# Shaping a minibinder against the ATP synthase epsilon chain

A phenylalanine on a β-strand, flanked by leucines and glutamates, marks this site on the ATP synthase epsilon chain from Alphaproteobacteria. The binder was a helical protein of 94 residues. Every structure and outcome here came from computer prediction, and none was measured at the bench.

Target sequence: MATLKVDLVSPERLLASVDADMAQIPGMMGDFTALPGHAPFLSTLRPGVVTIHSGGAQTAYFVTGGFAEVSPEAASVLAEEAVERDQLTRAFLDAKLAEAEAAASIAPEEMKAAAALRVNDYRTLIAHSGL

Starting binder: DDEKKLKKFLKKLNKELGDDPSFSPFDIEMLQLFFQRQLENLEIKEAMIIEDAKKNGLSKEEIKEKKQKALSELKKKARRILDIAKKLKKKKKQ

Co-folded model of the target and the binder:
């Protein structure tokens, strides 16, 4: 019966605030699952899908980046941008890829690897999205 | 410069964050990381504006306007995320 309080927030709005069984989160070091009792953990997010499981239902949101903090009782996701997965469009992904490519072309040396990763992430997402 | 202006604005937000007893140390750490990310975002946006200016011959006035818009947008993002977080904490108490 243990639950995890999951909040998903962006500057535009609160997207979710629920008691959940688990949340799947696209971390910089790889996708991870937040469960009740999870040790304290803070991660940067890659572009990808946050999936919240509550009461046998799944709710999915696409995030462009941000941070996730997990504790034994809660998971908080602060997204730079987020939309419901079912509202994600090819146009949105194309725009994000173009933005990432532009940023990569001018990235300072210390940011070049991260910028290149973001470009590859969007290319992979587009290739596999069926959009 | 714009970085100093954003740092000053974020310092005010950090004071609001620290003065609010509803935020846990974990909440504070993550919100502070989000604020720091906006400083990184400013660096990238201004570099893109300078590159655009070289390619398209933008005037000093046009560059200033684009930089001011970028700064304003990042301040708004930081303000909005804090305001939403405050509302979320207020609802949990009710």
């Amino acid at each position: 019966m243990a639950t995890l309080k999951v909040d998903l927030v962006s500057p535009e709005r609160l997207l979710a605030s629920v008691d959940a069984d688990m949340a799947q989160i696209p971390g910089m070091m790889g996708d991870f699952t937040a469960l009740p009792g999870h040790a304290p953990f803070l991660s940067t997010l890659r572009p990808g899908v946050v999936t919240i499981h509550s009461g046998g239902a799944q709710t999915a949101y696409f995030v462009t980046g941000g941070f996730a903090e997990v504790s034994p009782e809660a998971a908080s996701v602060l997204a730079e941008e987020a939309v419901e997965r079912d509202q994600l469009t090819r146009a949105f992904l194309d725009a994000k890829l173009a933005e990432a490519e532009a940023a990569a072309s001018i990235a300072p040396e210390e940011m070049k690897a991260a910028a290149a990763l973001r470009v590859n992430d969007y290319r992979t997402l587009i290739a596999h999205s069926g959009l | 410069d714009d970085e100093k202006k954003l740092k000053k604005f974020l310092k005010k937000l950090n004071k609001e964050l620290g003065d609010d007893p509803s935020f846990s140390p974990f909440d504070i750490e993550m919100l502070q990381l989000f604020f720091q990310r906006q400083l990184e975002n400013l660096e990238i946006k201004e570099a893109m504006i300078i590159e655009d200016a070289k390619k398209n011959g933008l005037s000093k006035e046009e560059i200033k306007e684009k930089k001011q818009k970028a700064l304003s947008e990042l301040k708004k993002k930081a303000r909005r995320i804090l305001d939403i977080a405050k509302k979320l904490k207020k609802k949990k108490k009710q």

Binder helix 2 crossed that phenylalanine, the target's Phe67, and continued toward a target helix bearing Ile106. Binder helix 3 lay along the target's Val9, Pro11 and Leu14. Each candidate was made from the running best and compared with it.

## Helix 3 and the target's N-terminal strands

The first candidate, Leu31→Phe + Ile84→Tyr, sent predicted affinity down sharply. Binder Leu31 had rested on the target's Leu78, and Ile84 on its Val9, Pro11 and Arg13. With both rings in place, the binder could not be positioned reliably. Crowding is plausible, but neither edit could be blamed alone.

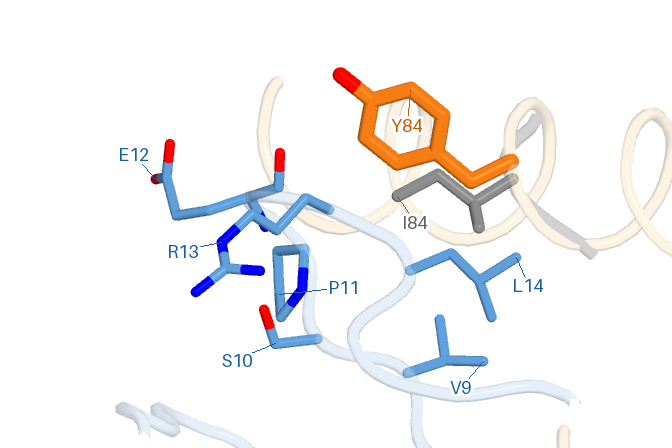
Ile84→Tyr near target Val9, Pro11 and Arg13, overlaid on the earlier pose, with the old side chain gray, the new one orange and target residues blue. The close-ups each come from a single predicted structure, whose polar contacts are dashed; the text follows the consensus of the predictions, so the two can differ.

Lys92→Tyr was expected to hurt badly. The binder's lysine had formed a salt bridge with target Asp7, which neutral tyrosine cannot do. The model found no convincing arrangement for this candidate, so the lost charge pairing remained only a possible cause.

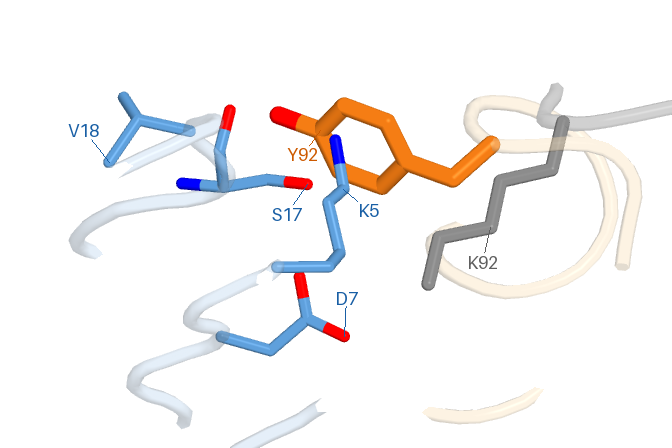
Lys92→Tyr near target Lys5 and Asp7, overlaid on the earlier pose.

## Helix 2 from Glu80 to Ile106 of the target

With Gln38→Leu, predicted affinity fell. Binder Gln38 had only grazed target Glu80, and leucine made no lasting contact. Nearby, binder Arg37 left the target's Phe67 and approached its similarly charged Arg118. A polar side chain may better suit this spot beside a carboxylate.

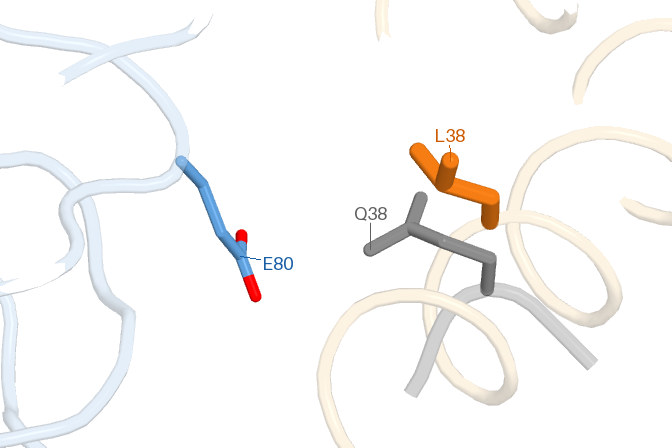
Gln38→Leu beside target Glu80.

Gln38→Asn + Glu43→Trp brought a steep fall in predicted affinity. The pair shortened the binder's amide near target Glu80 and removed a negative charge near target Glu110. Relieving that repulsion might have seemed useful, but no dependable pose emerged, and the two effects could not be separated.

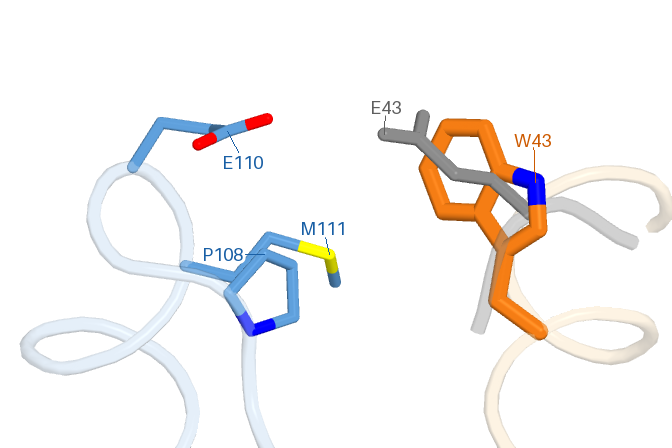
Glu43→Trp near target Pro108, Glu110 and Met111.

Arg37→Tyr was expected to hurt. The binder's arginine had done two jobs, lying against target Phe67 and forming a salt bridge with target Glu80. Tyrosine merely leaned on Glu80. A long chain with a positive tip probably suits these aromatic and acidic neighbors better than a neutral ring does.

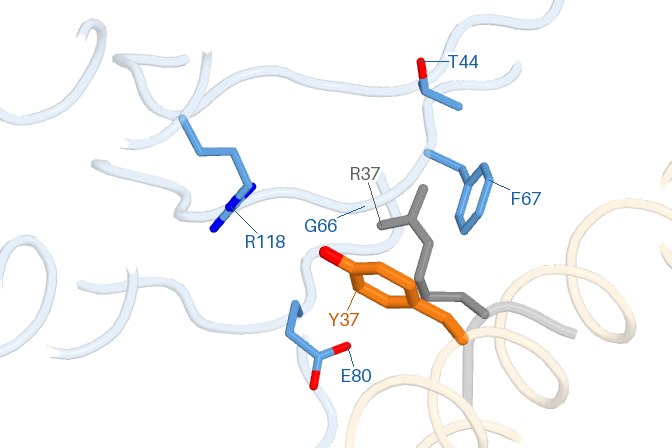
Arg37→Tyr beside target Phe67 and Glu80.

Predicted affinity dropped heavily with Ala47→Asn. Both binder side chains touched target Ile106, but an amide finds no hydrogen-bond partner in an isoleucine side chain. The interface also shifted: binder Glu43 reached Ile106 and Met48 reached target Glu99, while Arg37 slipped off target Phe67. A small nonpolar residue apparently fitted better.

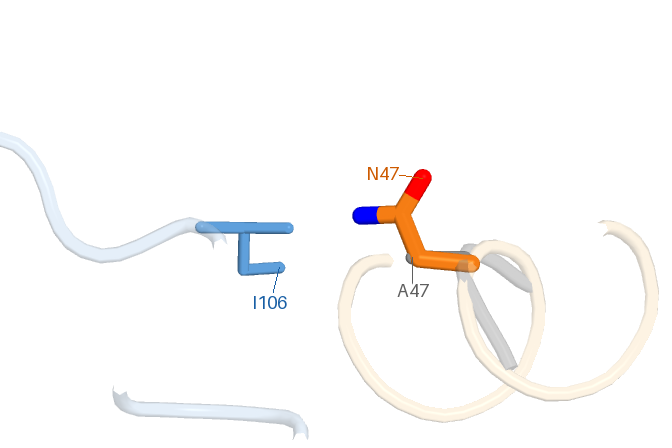
Ala47→Asn beside target Ile106, with the old binder overlaid on the new pose.

## The target's proline-bearing loops

Arg80→His was expected to hurt severely. Binder Arg80 had lain against target Pro11, and histidine is shorter, stiffer and mostly uncharged. Lost reach might have mattered, but without a trustworthy pose the contacts could not explain the result.

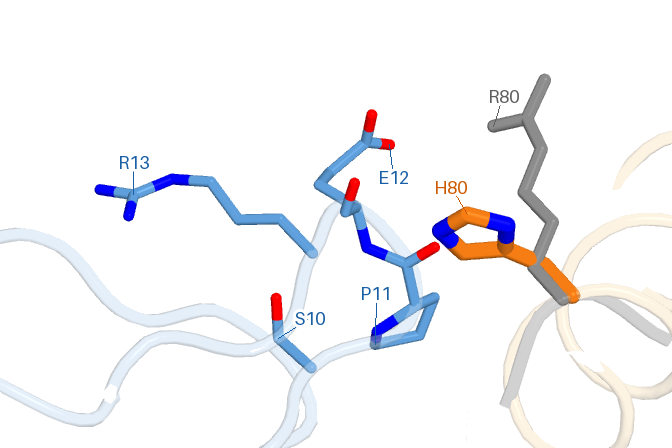
Arg80→His near target Pro11 and Glu12, overlaid on the earlier pose.

With Phe26→Met, predicted affinity rose sharply, and this candidate became the running best. Binder residue 26 sat against the target's Pro40 and Glu69 both before and after, so the contacts did not account for the gain. Flexible methionine may have settled between them more easily than a rigid ring. All later candidates carried Met26.

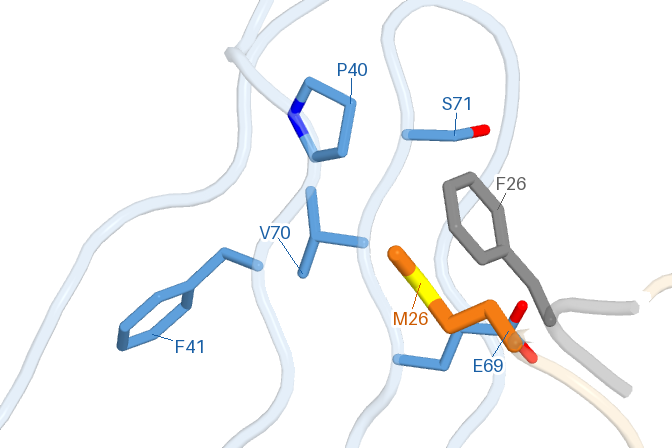
Phe26→Met beside target Pro40, Phe41 and Glu69.

## The sheet around target Phe67

Asp27→Asn lowered predicted affinity. Binder Asp27 had sat near the like charge of target Glu69 while also making a backbone hydrogen bond with it. Asparagine removed the repulsion but only brushed Glu69. Binder Leu31, Phe34 and Ile81 lost touch with target Leu78, Pro11 and Val9, respectively, although Phe34 picked up Leu78. The aspartate may have helped set the binder's alignment.

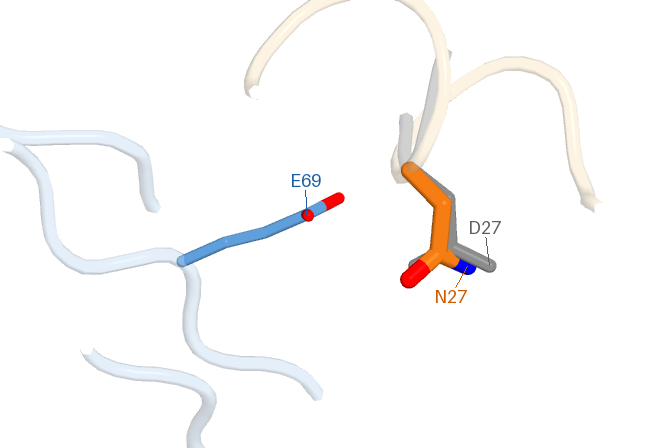
Asp27→Asn beside target Glu69.

Leu33→Arg + Phe34→Asn was expected to hurt greatly. Binder Leu33 had covered the target's Leu42 and Phe67, while Phe34 met its Pro11, Phe67 and Glu80. The candidate had no reliable placement. Putting polar groups over this largely nonpolar surface was the likely problem, though each edit's share was unknown.

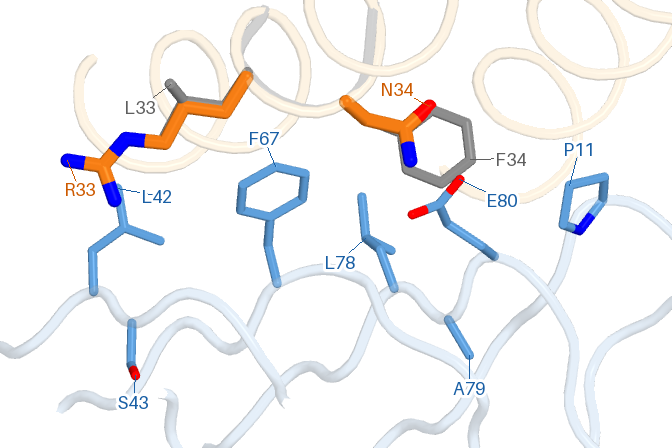
Leu33→Arg + Phe34→Asn near target Pro11, Leu42 and Phe67, overlaid on the earlier pose.

For Glu29→Arg + Phe34→Glu, predicted affinity plunged. The first edit reversed a binder charge beside target Leu42, and the second replaced the ring on target Phe67 with an acid near target Glu80. Again the model could not settle on a complex. Both candidates lacking Phe34 fared poorly, which suggested that the ring mattered, but neither tested it alone.

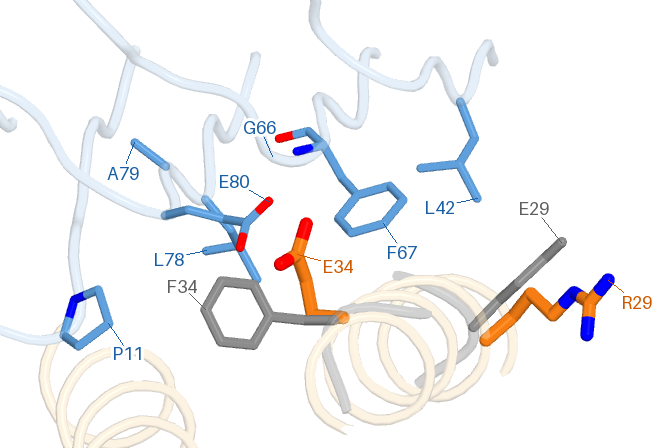
Glu29→Arg + Phe34→Glu near target Leu42, Phe67 and Glu80, overlaid on the earlier pose.

## The far end of helix 3

Trimming the binder with Ile84→Val made predicted affinity fall. Isoleucine had spanned the target's Val9 and Arg13, whereas valine, one carbon smaller, reached only Val9. Binder Phe34 gained contact with target Leu78, but that apparently did not make up for the shorter reach.

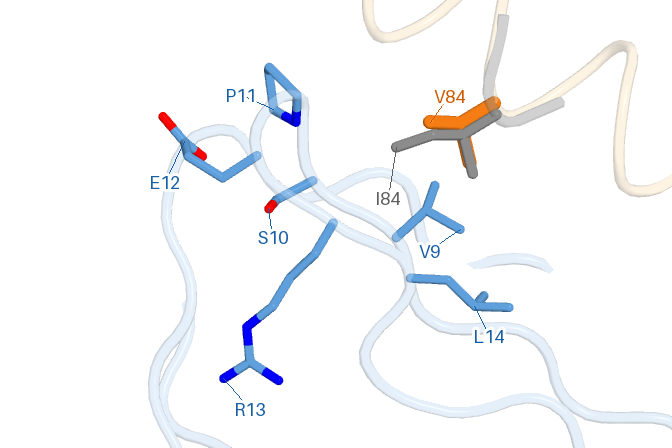
Ile84→Val beside target Val9 and Arg13.

Lys92→Phe was also expected to hurt. In this running best, binder Lys92 only skimmed the target's Lys5 and Asp7, and the new ring rested on Lys5. Binder Gln38 gained a hydrogen bond to target Glu80, while Arg37 stopped packing against it. Since both aromatic replacements at position 92 lost ground, this charged rim seemed to favor lysine even without a firm salt bridge.

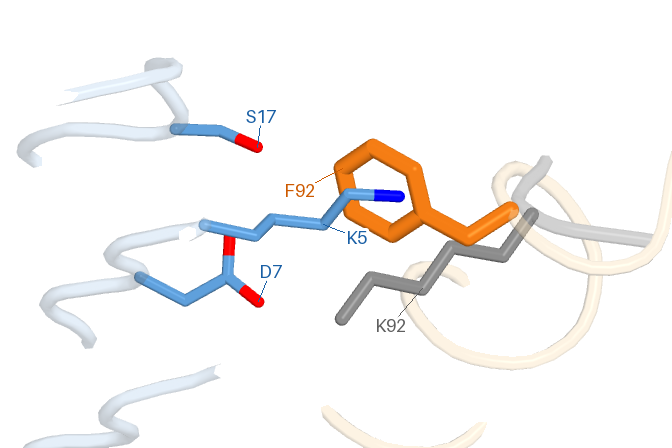
Lys92→Phe beside target Lys5 and Asp7.

## The patch between target Leu42, Glu69 and Leu78

Asp27→Glu + Met30→Ala caused a large fall in predicted affinity. Binder Glu27 kept the backbone hydrogen bond and charge repulsion with target Glu69, and now pressed against it too. Met30 had covered the target's Leu42, Phe67, Ala68, Glu69 and Leu78, a patch that alanine hardly reached, and binder Ile81 also lost Leu78. New polar links from binder Gln38 and Lys77 to target Glu80 did not compensate. An underfilled patch was a likely cause, though Glu27 may have contributed.

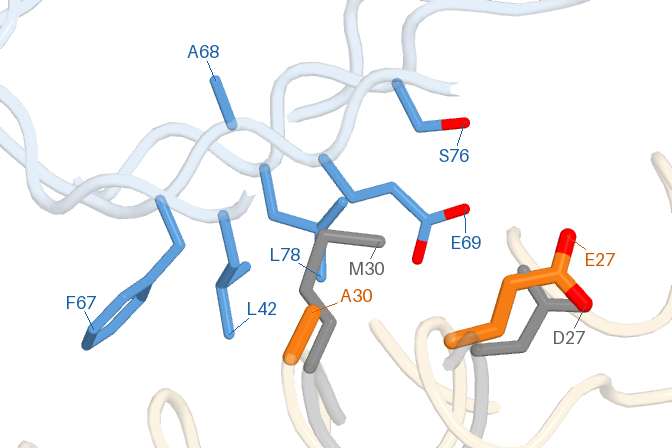
Asp27→Glu + Met30→Ala near target Phe67, Glu69 and Leu78.

Met30→Leu + Met48→Leu raised predicted affinity, and the candidate became the running best. Binder Leu30 gave up target Leu42 but kept Phe67, Ala68, Glu69 and Leu78. Binder residue 48 stayed on target Ala102 and exchanged Glu99 for Ile106, a better chemical match. Binder Phe34 also gained target Leu78, and Glu51 gained Ile106. Compact leucines may have fitted both nonpolar patches more snugly, but the credit belonged to the pair, and both were carried forward.

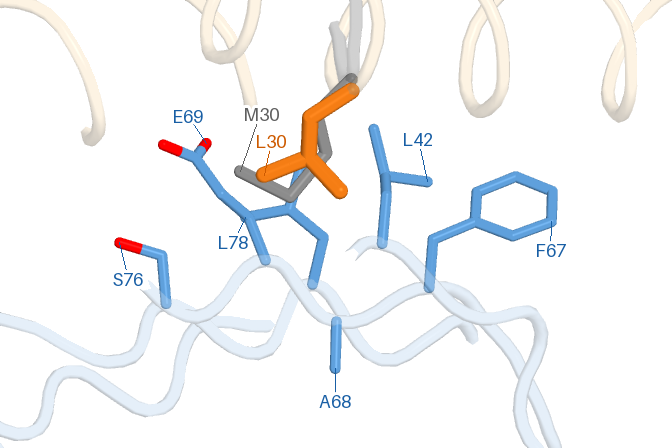
Met30→Leu beside target Phe67, Ala68, Glu69 and Leu78.

Asp27→Ser was expected to hurt. The binder's serine replaced the repulsion from target Glu69 with hydrogen bonding, including through the backbone. However, binder Met26 moved from the target's Pro40 and Glu69 to its Val9 and Leu78, Leu30 lost target Ala68, and binder Glu29 drew near the like charge of Glu69. As with asparagine, a local improvement seemed to be paid for in the surrounding packing.

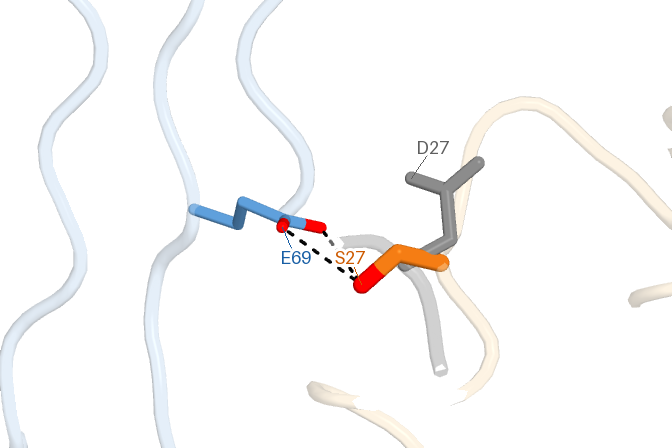
Asp27→Ser beside target Glu69.

With Asp27→Ser + Ile81→Leu, predicted affinity fell steeply. Serine again hydrogen-bonded to target Glu69, and binder Met26 and Leu30 lost the same partners. Binder Ile81 had touched the target's Val9, Ser10, Pro11 and Leu78, but leucine retained only Leu78, a loss not offset by a salt bridge from binder Arg80 to target Glu12. Because serine alone had cost less, the extra decline pointed to position 81, where isoleucine's branching near the backbone probably fitted better.

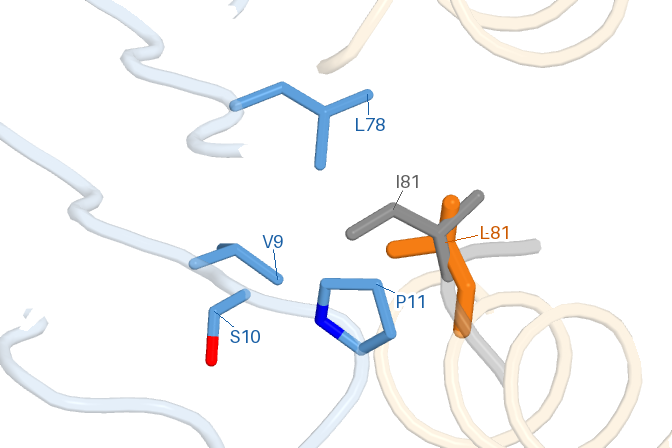
Ile81→Leu beside target Val9, Ser10, Pro11 and Leu78.

Leu30→Phe lowered predicted affinity. The binder's new ring kept leucine's partners and added the target's Leu42 and Ser76. Yet binder Leu31, Leu33 and Ile81 lost target Leu78, Leu42 and Val9, respectively. The ring may have propped the helices away from the sheet, widening its own footprint at its neighbors' expense.

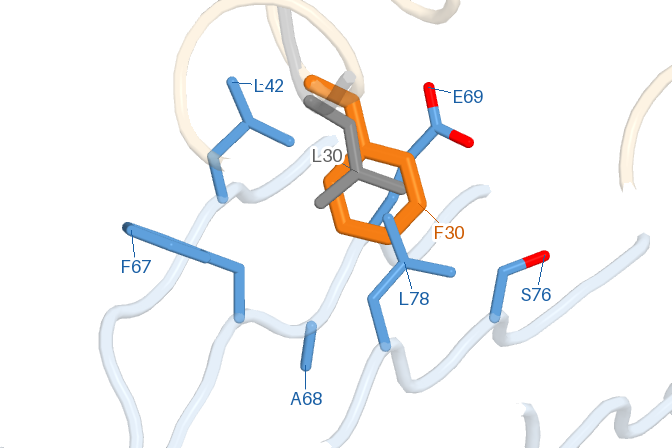
Leu30→Phe beside target Leu42, Phe67, Ser76 and Leu78.

## What this target wants from a binder

The best design overall carried Phe26→Met + Met30→Leu + Met48→Leu. Its predicted affinity was far above that of the starting binder, and its interface was modelled with confidence.

Final binder: DDEKKLKKFLKKLNKELGDDPSFSPMDIELLQLFFQRQLENLEIKEALIIEDAKKNGLSKEEIKEKKQKALSELKKKARRILDIAKKLKKKKKQ

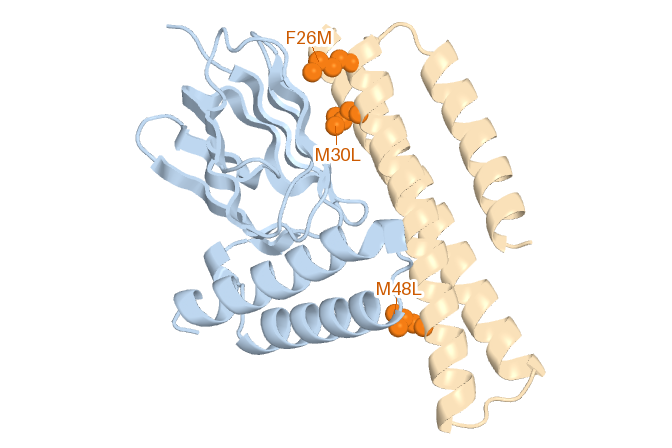
The final complex, with the target pale blue, the binder pale orange and side chains that differ from the start as orange spheres.

The predictions favored a well-fitted nonpolar core over the target's Leu42, Phe67 and Leu78, supplied by binder Leu30, Leu31, Leu33 and Phe34. Position 30 did best with a medium-sized aliphatic side chain, while position 26 favored flexible methionine beside target Pro40. On helix 3, isoleucines at 81 and 84 suited the surface around target Val9. Against target Ile106, the preferred binder had a small alanine at 47 and a leucine at 48, the latter tested only together with Leu30.

Around that core, the predictions favored keeping the binder's polar residues: Arg37 and Gln38 by target Glu80, Arg80 along target Pro11, and Lys92 near target Asp7. Binder Asp27 was preferred to both neutral replacements, despite facing target Glu69.

The changes to avoid, on these predictions, were rings at binder positions 30, 37, 80 and 92, smaller side chains in the core, and polar groups on the nonpolar patches. An added contact or a relieved repulsion was not enough when the neighboring side chains lost their packing.